# Reading a minibinder interface on citrate lyase ligase

The target, [Citrate [pro-3S]-lyase] ligase from Enterobacteriaceae, possibly a single domain of it: MFGNNIFTQVKRSENKKMAAITQFLKENDLSVDTTVEVFITVTRDDRLIACGGIAGNIIKCVAICESVRGEGLALTLATELINLAYERHCTHLFIYTKTEYESLFKQCGFSTLTSVPGIMVLMENSTTRLKTLR

The starting minibinder, 74 residues long: MKSIDKKVNPELYKKVAKILDKIIEKIGGSDDEESKRVIFHKVFQKYFDKHSDEAKNNSGALDYFIVLYRKLLQ

This is the structural model for those sequences.
Amino acid sequence: MFGNNIFTQVKRSENKKMAAITQFLKENDLSVDTTVEVFITVTRDDRLIACGGIAGNIIKCVAICESVRGEGLALTLATELINLAYERHCTHLFIYTKTEYESLFKQCGFSTLTSVPGIMVLMENSTTRLKTLR
Amino acid sequence: MKSIDKKVNPELYKKVAKILDKIIEKIGGSDDEESKRVIFHKVFQKYFDKHSDEAKNNSGALDYFIVLYRKLLQ
Repeated sequence: MFGNNIFTQVKRSENKKMAAITQFLKENDLSVDTTVEVFITVTRDDRLIACGGIAGNIIKCVAICESVRGEGLALTLATELINLAYERHCTHLFIYTKTEYESLFKQCGFSTLTSVPGIMVLMENSTTRLKTLR
Repeated sequence: MKSIDKKVNPELYKKVAKILDKIIEKIGGSDDEESKRVIFHKVFQKYFDKHSDEAKNNSGALDYFIVLYRKLLQ
């Protein structure tokens, strides 16, 4: 029996939730930086199982527990992050994430711009590539 | 702008900008967007090849690279 997934937007001023996010990111070999303005967290049975952050037009600080693979959760989180960035009037978006999440964001229409090989990828949703092809 | 520019290391910004300007000068200022992406890729790769320890812990450098990339596209 699986509990429900609860998606929550977390501002940096929410100290208890930010402490949990910081610890979760550390467990995933990532850190929070000062440029992130808001996080989306996913909790199940009061446990943080995934998160992602937004710094202006940059999605970063994405971490997803391995135990929730194949549940569609990762795609839902990615979509919610992208939609939140659009709500904040950012249309040219960038994603900086672990290499293991590259295929997830490719499913969301992002293309890899560059990488730190084996570690991180930088992706963008540039519409000018579509114009160039046409 | 309440931006990444105010919160990041200005000396890092200057270092990255100088590298990018040198590469643009060598290429002759191509306006083709794909060429600009290739330039950006090379600059990014050269930086993190020497600074791989910053990849997971230094989103400030990333933010500067993105600012510079968007300026390059303009």

The site is largely made of the target's strands. They present a hydrophobic surface (I58, F94, Y96, L113, V116, I119 and L122), accompanied by polar and charged residues such as D29, D33, K60, T114, E124 and R129. The binder meets it with helix 3, helix 4 and the loop between them.

All structures and outcomes here are computed, and none has been tested in the laboratory. Edits always refer to the binder, and each variant is compared with the parent sequence, the best design up to that point.

## The loop and the two contact helices

What does S3N + E54L + N57H do? Binder S3 in helix 1 and E54 in the loop have no lasting contacts, while loop residue N57 grazes target S31.

Predicted affinity is essentially unchanged, so the parent sequence stays. N3 remains free, L54 brushes target Y96, and H57 rests against target L30. These peripheral contacts seem to add little.

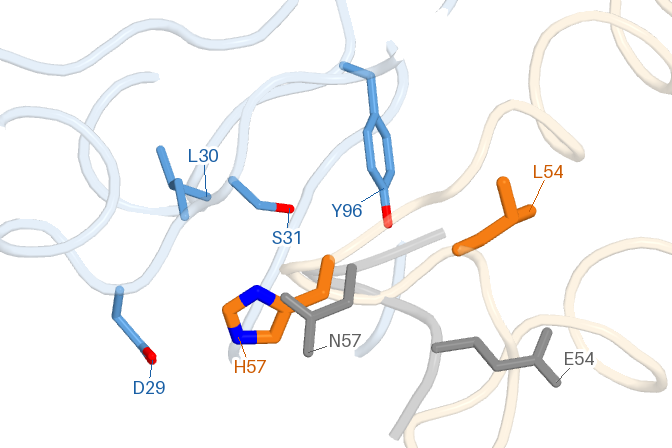
N57H and E54L near target D29, L30, S31 and Y96, with old side chains in gray, new ones in orange and target residues in blue. Only one of the repeated predictions is pictured each time, with dashes for its possible hydrogen bonds; the description keeps to bonds found in a majority of the models.

How about E33F + F44A + S59A? In helix 3, E33 touches and hydrogen-bonds to target T128, and F44 lies across target T114, S115 and V116. Loop residue S59 only skims target D33.

The predicted effect is strongly negative, and no reliable bound arrangement emerges. Replacing a broad aromatic ring with a methyl group could leave a gap over the strand, though the other edits may share the blame.

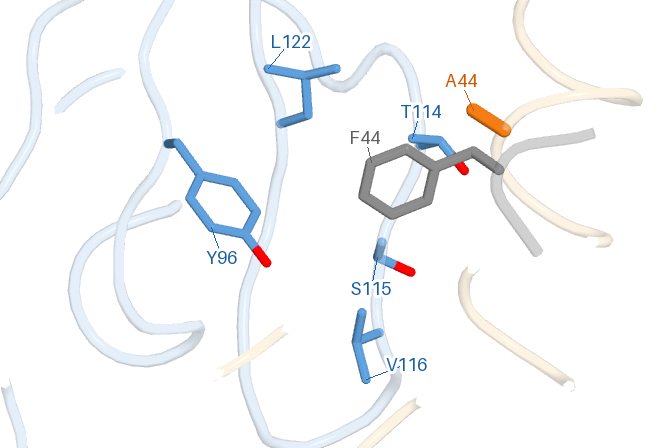
F44A beside target T114, S115, V116 and L122.

Does L73I matter? L73, at the end of helix 4, makes only glancing contact with target H92.

It is expected to make little difference and is not kept. Isoleucine grazes H92 just as leucine does, so this edge position appears indifferent to where the side chain branches.

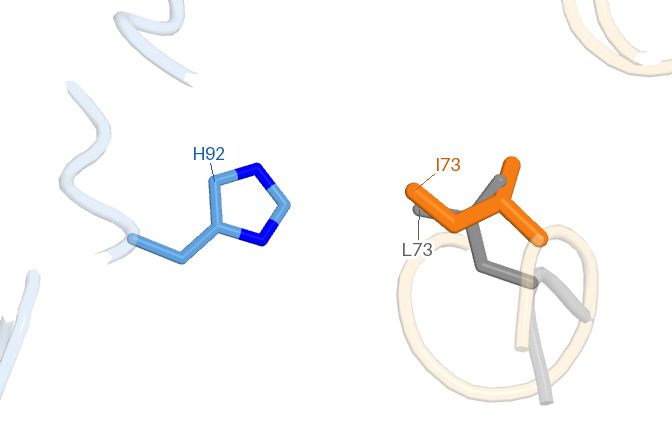
L73I next to target H92.

What follows from F44L + Q45T + I66V? F44 covers target T114 through V116, and its neighbour Q45 hydrogen-bonds to target T114 and the backbone of S115. In helix 4, I66 nestles against target I58, F94 and L122.

Together the edits are expected to hurt badly, and the binder cannot be placed with confidence. Each shortens a contacting side chain while keeping its general character, which suggests that reach matters somewhere among the three.

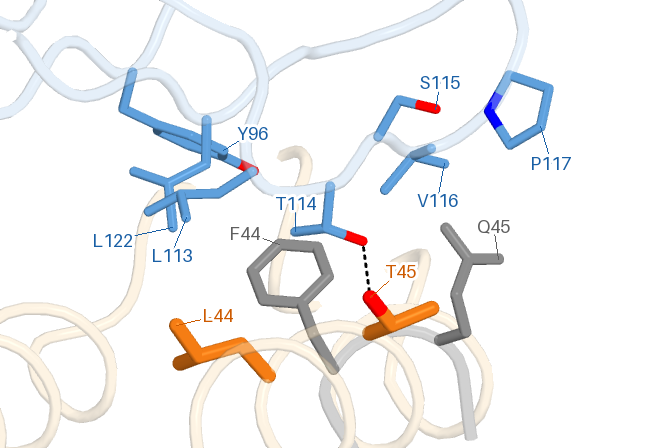
F44L and Q45T along target L113, T114, S115, V116 and P117.

What happens with L62F alone? L62, in helix 4, sits against target Y96 and L122.

Predicted affinity decreases sharply, with no dependable docking left to inspect. Phenylalanine is hydrophobic like leucine, so the likely trouble is shape: a large, rigid ring may not fit here.

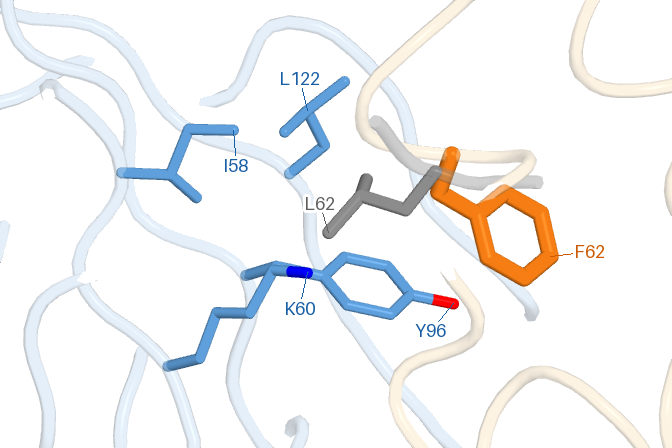
L62F among target I58, K60, Y96 and L122.

Where does F40S + F48Y + L73I lead? In helix 3, F40 contacts target L113 and L122, and F48 leans on target V116. L73 just reaches target H92.

The predicted effect is large and negative, and the binder's placement becomes uncertain. Since L73I is neutral alone, suspicion falls on the phenylalanine edits. Serine gives up a large hydrophobic surface, while tyrosine brings a hydroxyl toward a nonpolar contact.

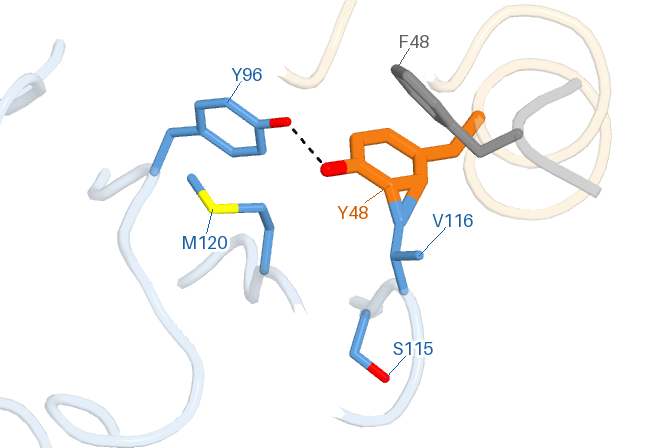
F48Y near target Y96, S115, V116 and M120.

What of E33S + Q45F + K56W? E33 and Q45 supply the hydrogen bonds to target T128, T114 and S115. In the loop, K56 lies against target D29 and I119.

This set is expected to hurt severely, and it yields no trustworthy complex. Lost hydrogen bonds could be responsible, as could a bulky tryptophan replacing a flexible, positive side chain beside an aspartate.

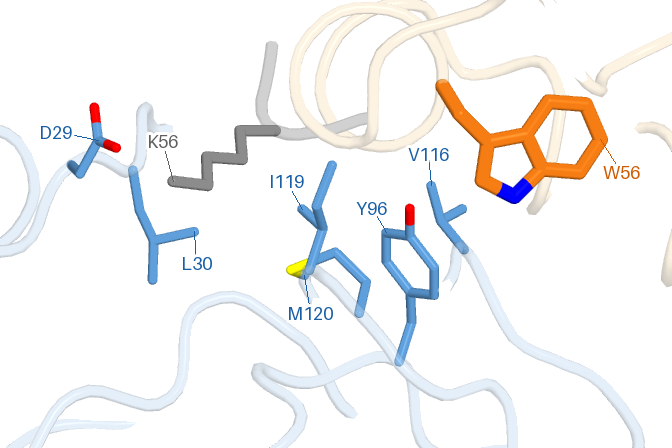
K56W, laid onto the parent's pose, near target D29, L30, V116 and I119.

How does F40V + K56V + S59G fare? F40 rests on target L113 and L122, K56 on target D29 and I119, and S59 lightly on target D33.

Predicted affinity decreases steeply. V40 and G59 hold no lasting contacts, and V56 only brushes target D29, L30 and I119. Binder F65 now reaches target L122, while binder R37 loses its hydrogen bond to target S126. The smaller residues probably leave too much of the site uncovered.

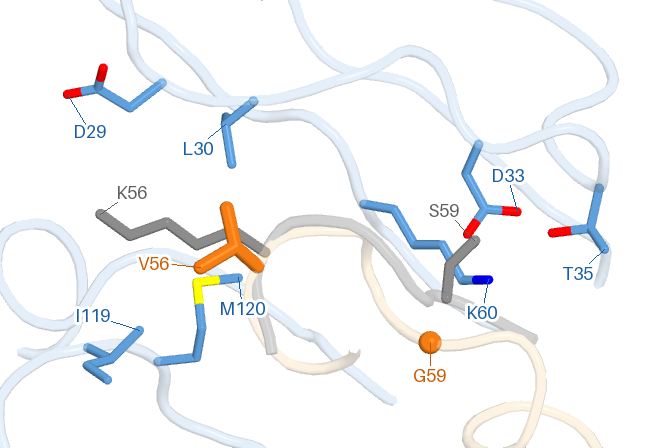
K56V and S59G with target D29, L30, D33, K60 and I119.

And I4E + S52L + L62V? I4 in helix 1 grazes target T35, loop residue S52 has no regular partner, and L62 meets target Y96 and L122.

The predicted effect is positive, and this variant becomes the parent sequence. E4 leaves the target alone, L52 gains a contact with target I119, and V62 keeps Y96 while letting go of L122. Binder R37 no longer sits against the like-charged target R129, and binder Q45 loses its bond to target T114.

Added hydrophobic cover, reduced repulsion or an easier fit at position 62 could each contribute. The last would agree with the L62F result, but no edit is isolated here.

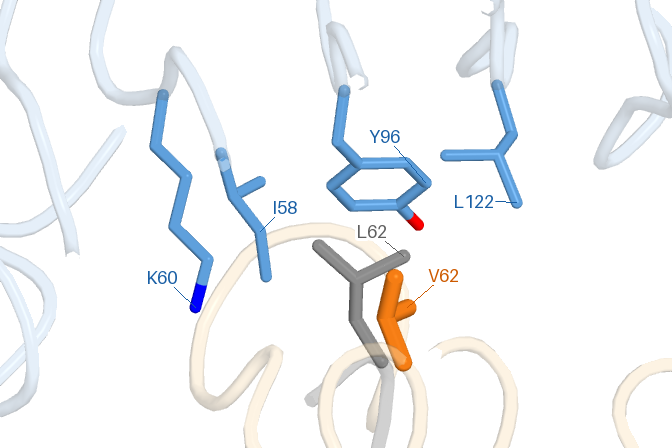
L62V among target I58, K60, Y96 and L122.

What comes of E4D + A55L + S59L? E4 has no partner. In the loop, A55 touches target V116 and bonds to target Y96 through its backbone. In this parent, S59 hydrogen-bonds to target D33 and K60.

These edits are expected to hurt greatly. L55 loses both contacts, and L59 lies against target D33 and Y96 without serine's hydrogen bonds. The binder also loses the contacts of L52 with target I119, K56 with target D29 and D63 with target T35. Although Q45 regains its bond to target T114, R37 again approaches target R129. The two leucines may be too bulky for the loop to seat closely.

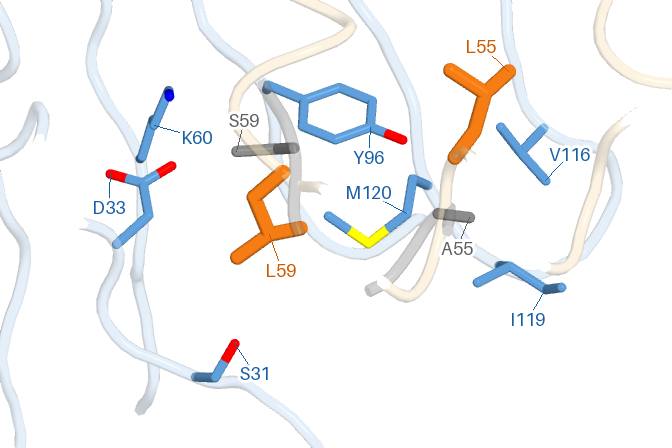
A55L and S59L near target D33, K60, Y96 and V116.

## Charged and hydrophobic positions on the helices

What is the effect of R37L + N57H + D63Y? R37 in helix 3 touches target L113 and forms a salt bridge with target E124. Binder N57 grazes target S31. D63 in helix 4 hydrogen-bonds to target T35 and pairs with target K60.

Predicted affinity decreases. L37 only skims L113, H57 gains a hydrogen bond to S31, and Y63 has no lasting contact. Two salt bridges disappear together, so it is unclear whether one or both matter.

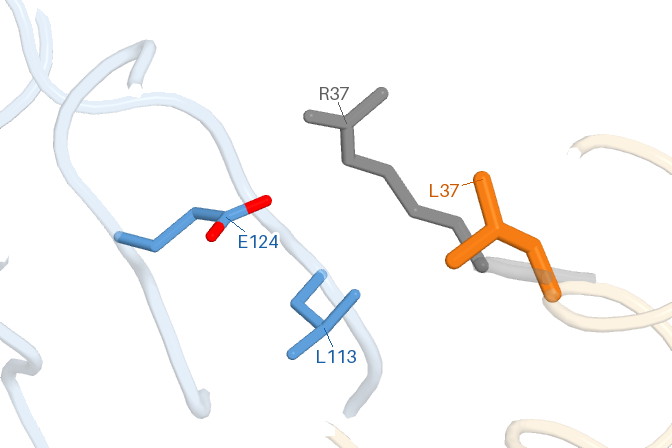
R37L beside target L113 and E124.

How does I66H play out? I66 sits in the hydrophobic patch formed by target I58, F94 and L122.

The predicted effect is heavily negative. H66 keeps I58 and F94 and hydrogen-bonds to target N57, but it loses L122 and the binder shifts. Binder R37 and F40 both come off target L113, and F40 also leaves L122. A polar ring seems a poor match for this patch, even with a new hydrogen bond.

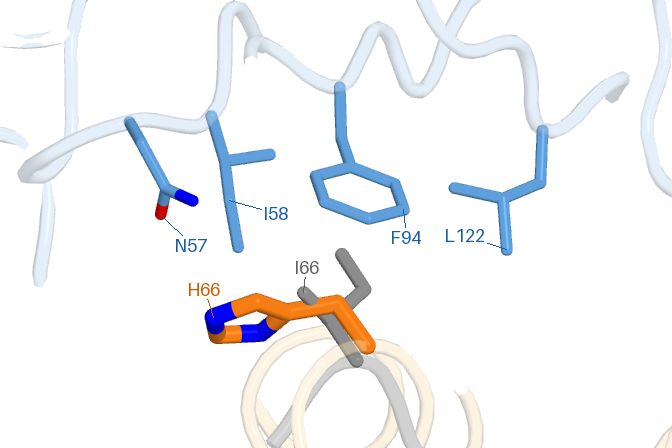
I66H with target N57, I58, F94 and L122.

## The binder's N-terminus

What does S3N do by itself? S3, in helix 1, has no regular contact with the target.

Predicted affinity holds about level, and the edit is not kept. Asparagine finds no partner either, as one might expect from a polar swap away from the interface.

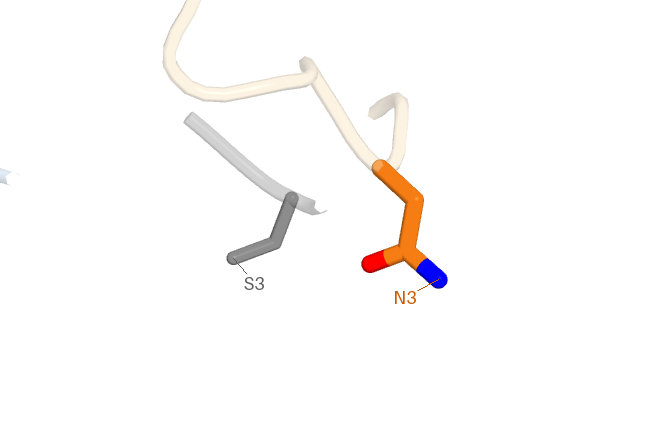
S3N, with the old binder laid onto the new pose and no target residue close enough to draw.

What about M1L? The binder's first residue likewise makes no lasting contact.

The predicted effect is neutral, and the parent sequence stands. L1 stays clear of the target. Elsewhere, binder R37 approaches target R129 and binder L52 slips off target I119. That these contacts can change after a remote edit, at no evident cost, cautions against leaning on either to explain an outcome.

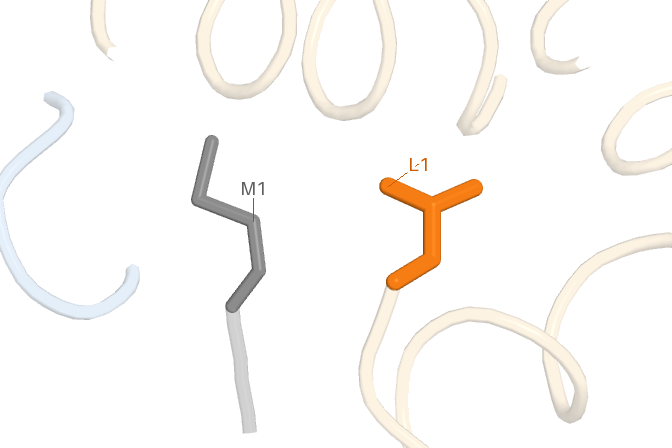
M1L, with the old binder laid onto the new pose and no target residue near enough to show.

## Across the strands and their rim

What results from F40K + F48L + I66L? F40 covers target L113 and L122, F48 meets target V116, and I66 contacts target I58, F94 and L122.

A large decrease in affinity is predicted, and no convincing bound structure remains. Lysine brings charge to a hydrophobic surface, and the leucines reshape two other contacts. Any of these might disrupt the fit.

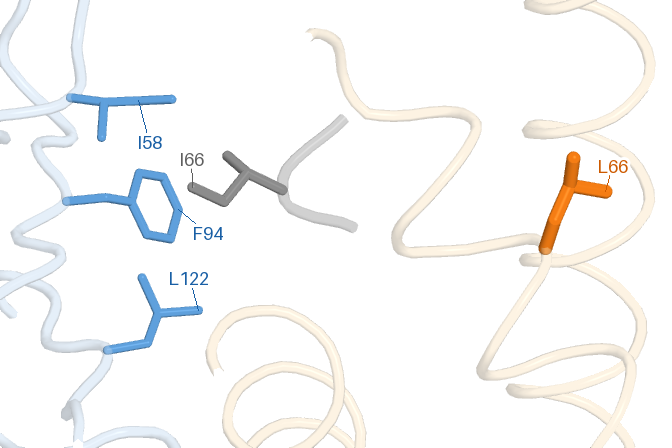
I66L, laid onto the parent's pose, among target I58, F94 and L122.

What does R37M do alone? R37 touches target L113 and makes the salt bridge to target E124.

The edit is expected to help, and it is carried into the parent sequence. M37 has no lasting target contact. Binder Y69 and L73 now reach target R129, while F40 leaves target L122 and H41 no longer presses against target T114.

The salt bridge thus appears dispensable, and removing a positive charge may make it easier for R129 to settle against helix 4. R37L also removes that charge, so the decrease in its variant may stem from the accompanying edits, especially D63Y, or from leucine's different shape.

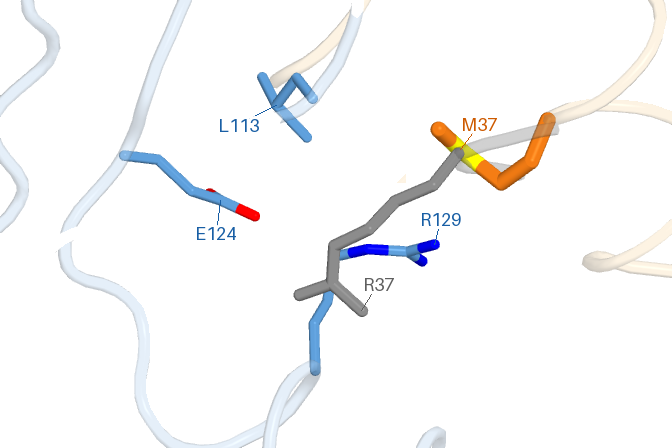
R37M near target L113, E124 and R129.

How does K56M + D63Y + Y69L turn out? K56 now forms a salt bridge with target D29, touches target I119 and bonds to target S31 through its backbone. D63 pairs with target K60 and touches target I58, though it is close to the like-charged target D33. Y69, in helix 4, contacts target F94, L113, E124 and R129, and hydrogen-bonds to E124.

The predicted effect is deeply negative, leaving the binding geometry unresolved. The new side chains cannot supply either salt bridge or the tyrosine's hydrogen bond, and that combined loss is a plausible cause.

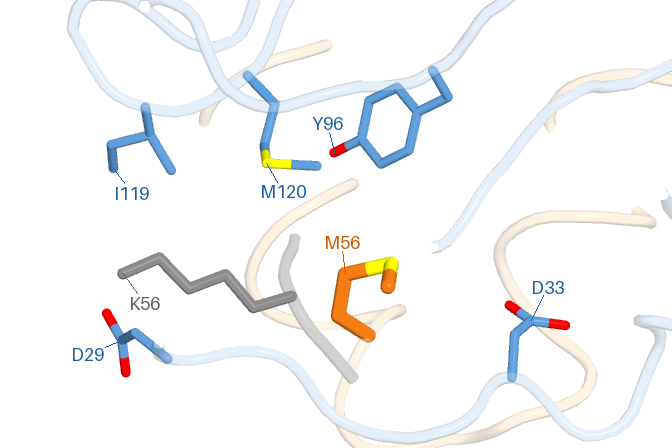
K56M, laid onto the parent's pose, near target D29, D33, Y96 and I119.

And what of H41A? H41, in helix 3, hydrogen-bonds to target T114.

This edit is expected to hurt, so histidine stays. A41 still bonds to T114 through its backbone, and binder F40 and F44 gain contact with target L122. However, binder Q45 loses its bond to the target S115 backbone, and Y69 and L73 lose target R129. Histidine may help hold the binder at an angle that permits those contacts.

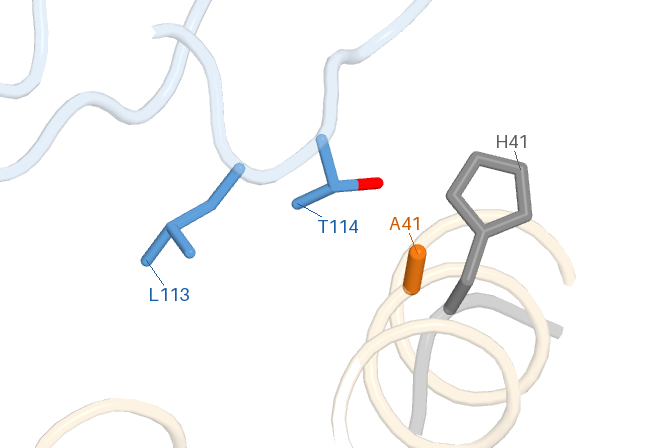
H41A beside target L113 and T114.

## The resulting design

The best design carries I4E + S52L + L62V + R37M. Its predicted affinity is far higher than that of the starting binder, and its interface is modelled with confidence.

Its sequence: MKSEDKKVNPELYKKVAKILDKIIEKIGGSDDEESKMVIFHKVFQKYFDKHLDEAKNNSGAVDYFIVLYRKLLQ

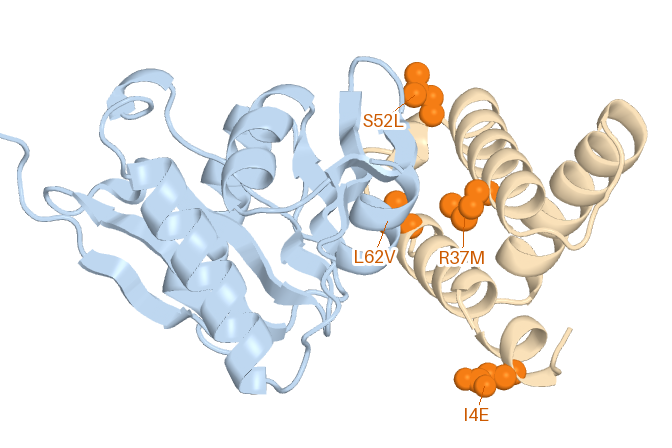
The whole final complex, with the target in pale blue, the binder in pale orange and side chains that differ from the start as orange spheres.

## What this target wants from a binder

The predictions favor hydrophobic side chains of carefully matched size over the strands. Binder F44 and F48 cover the stretch around target V116, I66 fills the patch at target I58, F94 and L122, and V62 meets target Y96. Y69 spans target F94, L113, E124 and R129, flanked by binder R70 and L73. F40 also seems worth keeping, although its contacts fade in the final design. The evidence for both Y69 and the phenylalanines comes from combined edits.

Around that core, the predictions favor well-placed polar groups: binder H41 and Q45 for target T114 and S115, K56 for target D29, and D63 for target K60. The loop appears to suit a small residue at 55, a hydrogen-bonding one at 59 and possibly a hydrophobic one at 52. At position 37, uncharged methionine is preferred to arginine despite the lost salt bridge.

The clearest things to avoid, each tested alone, are phenylalanine at 62, histidine at 66 and alanine at 41. Combined edits also argue against shrinking the helix 3 phenylalanines or removing the charges at 56 and 63. Conservative swaps at positions 1, 3 and 73 are expected to change little.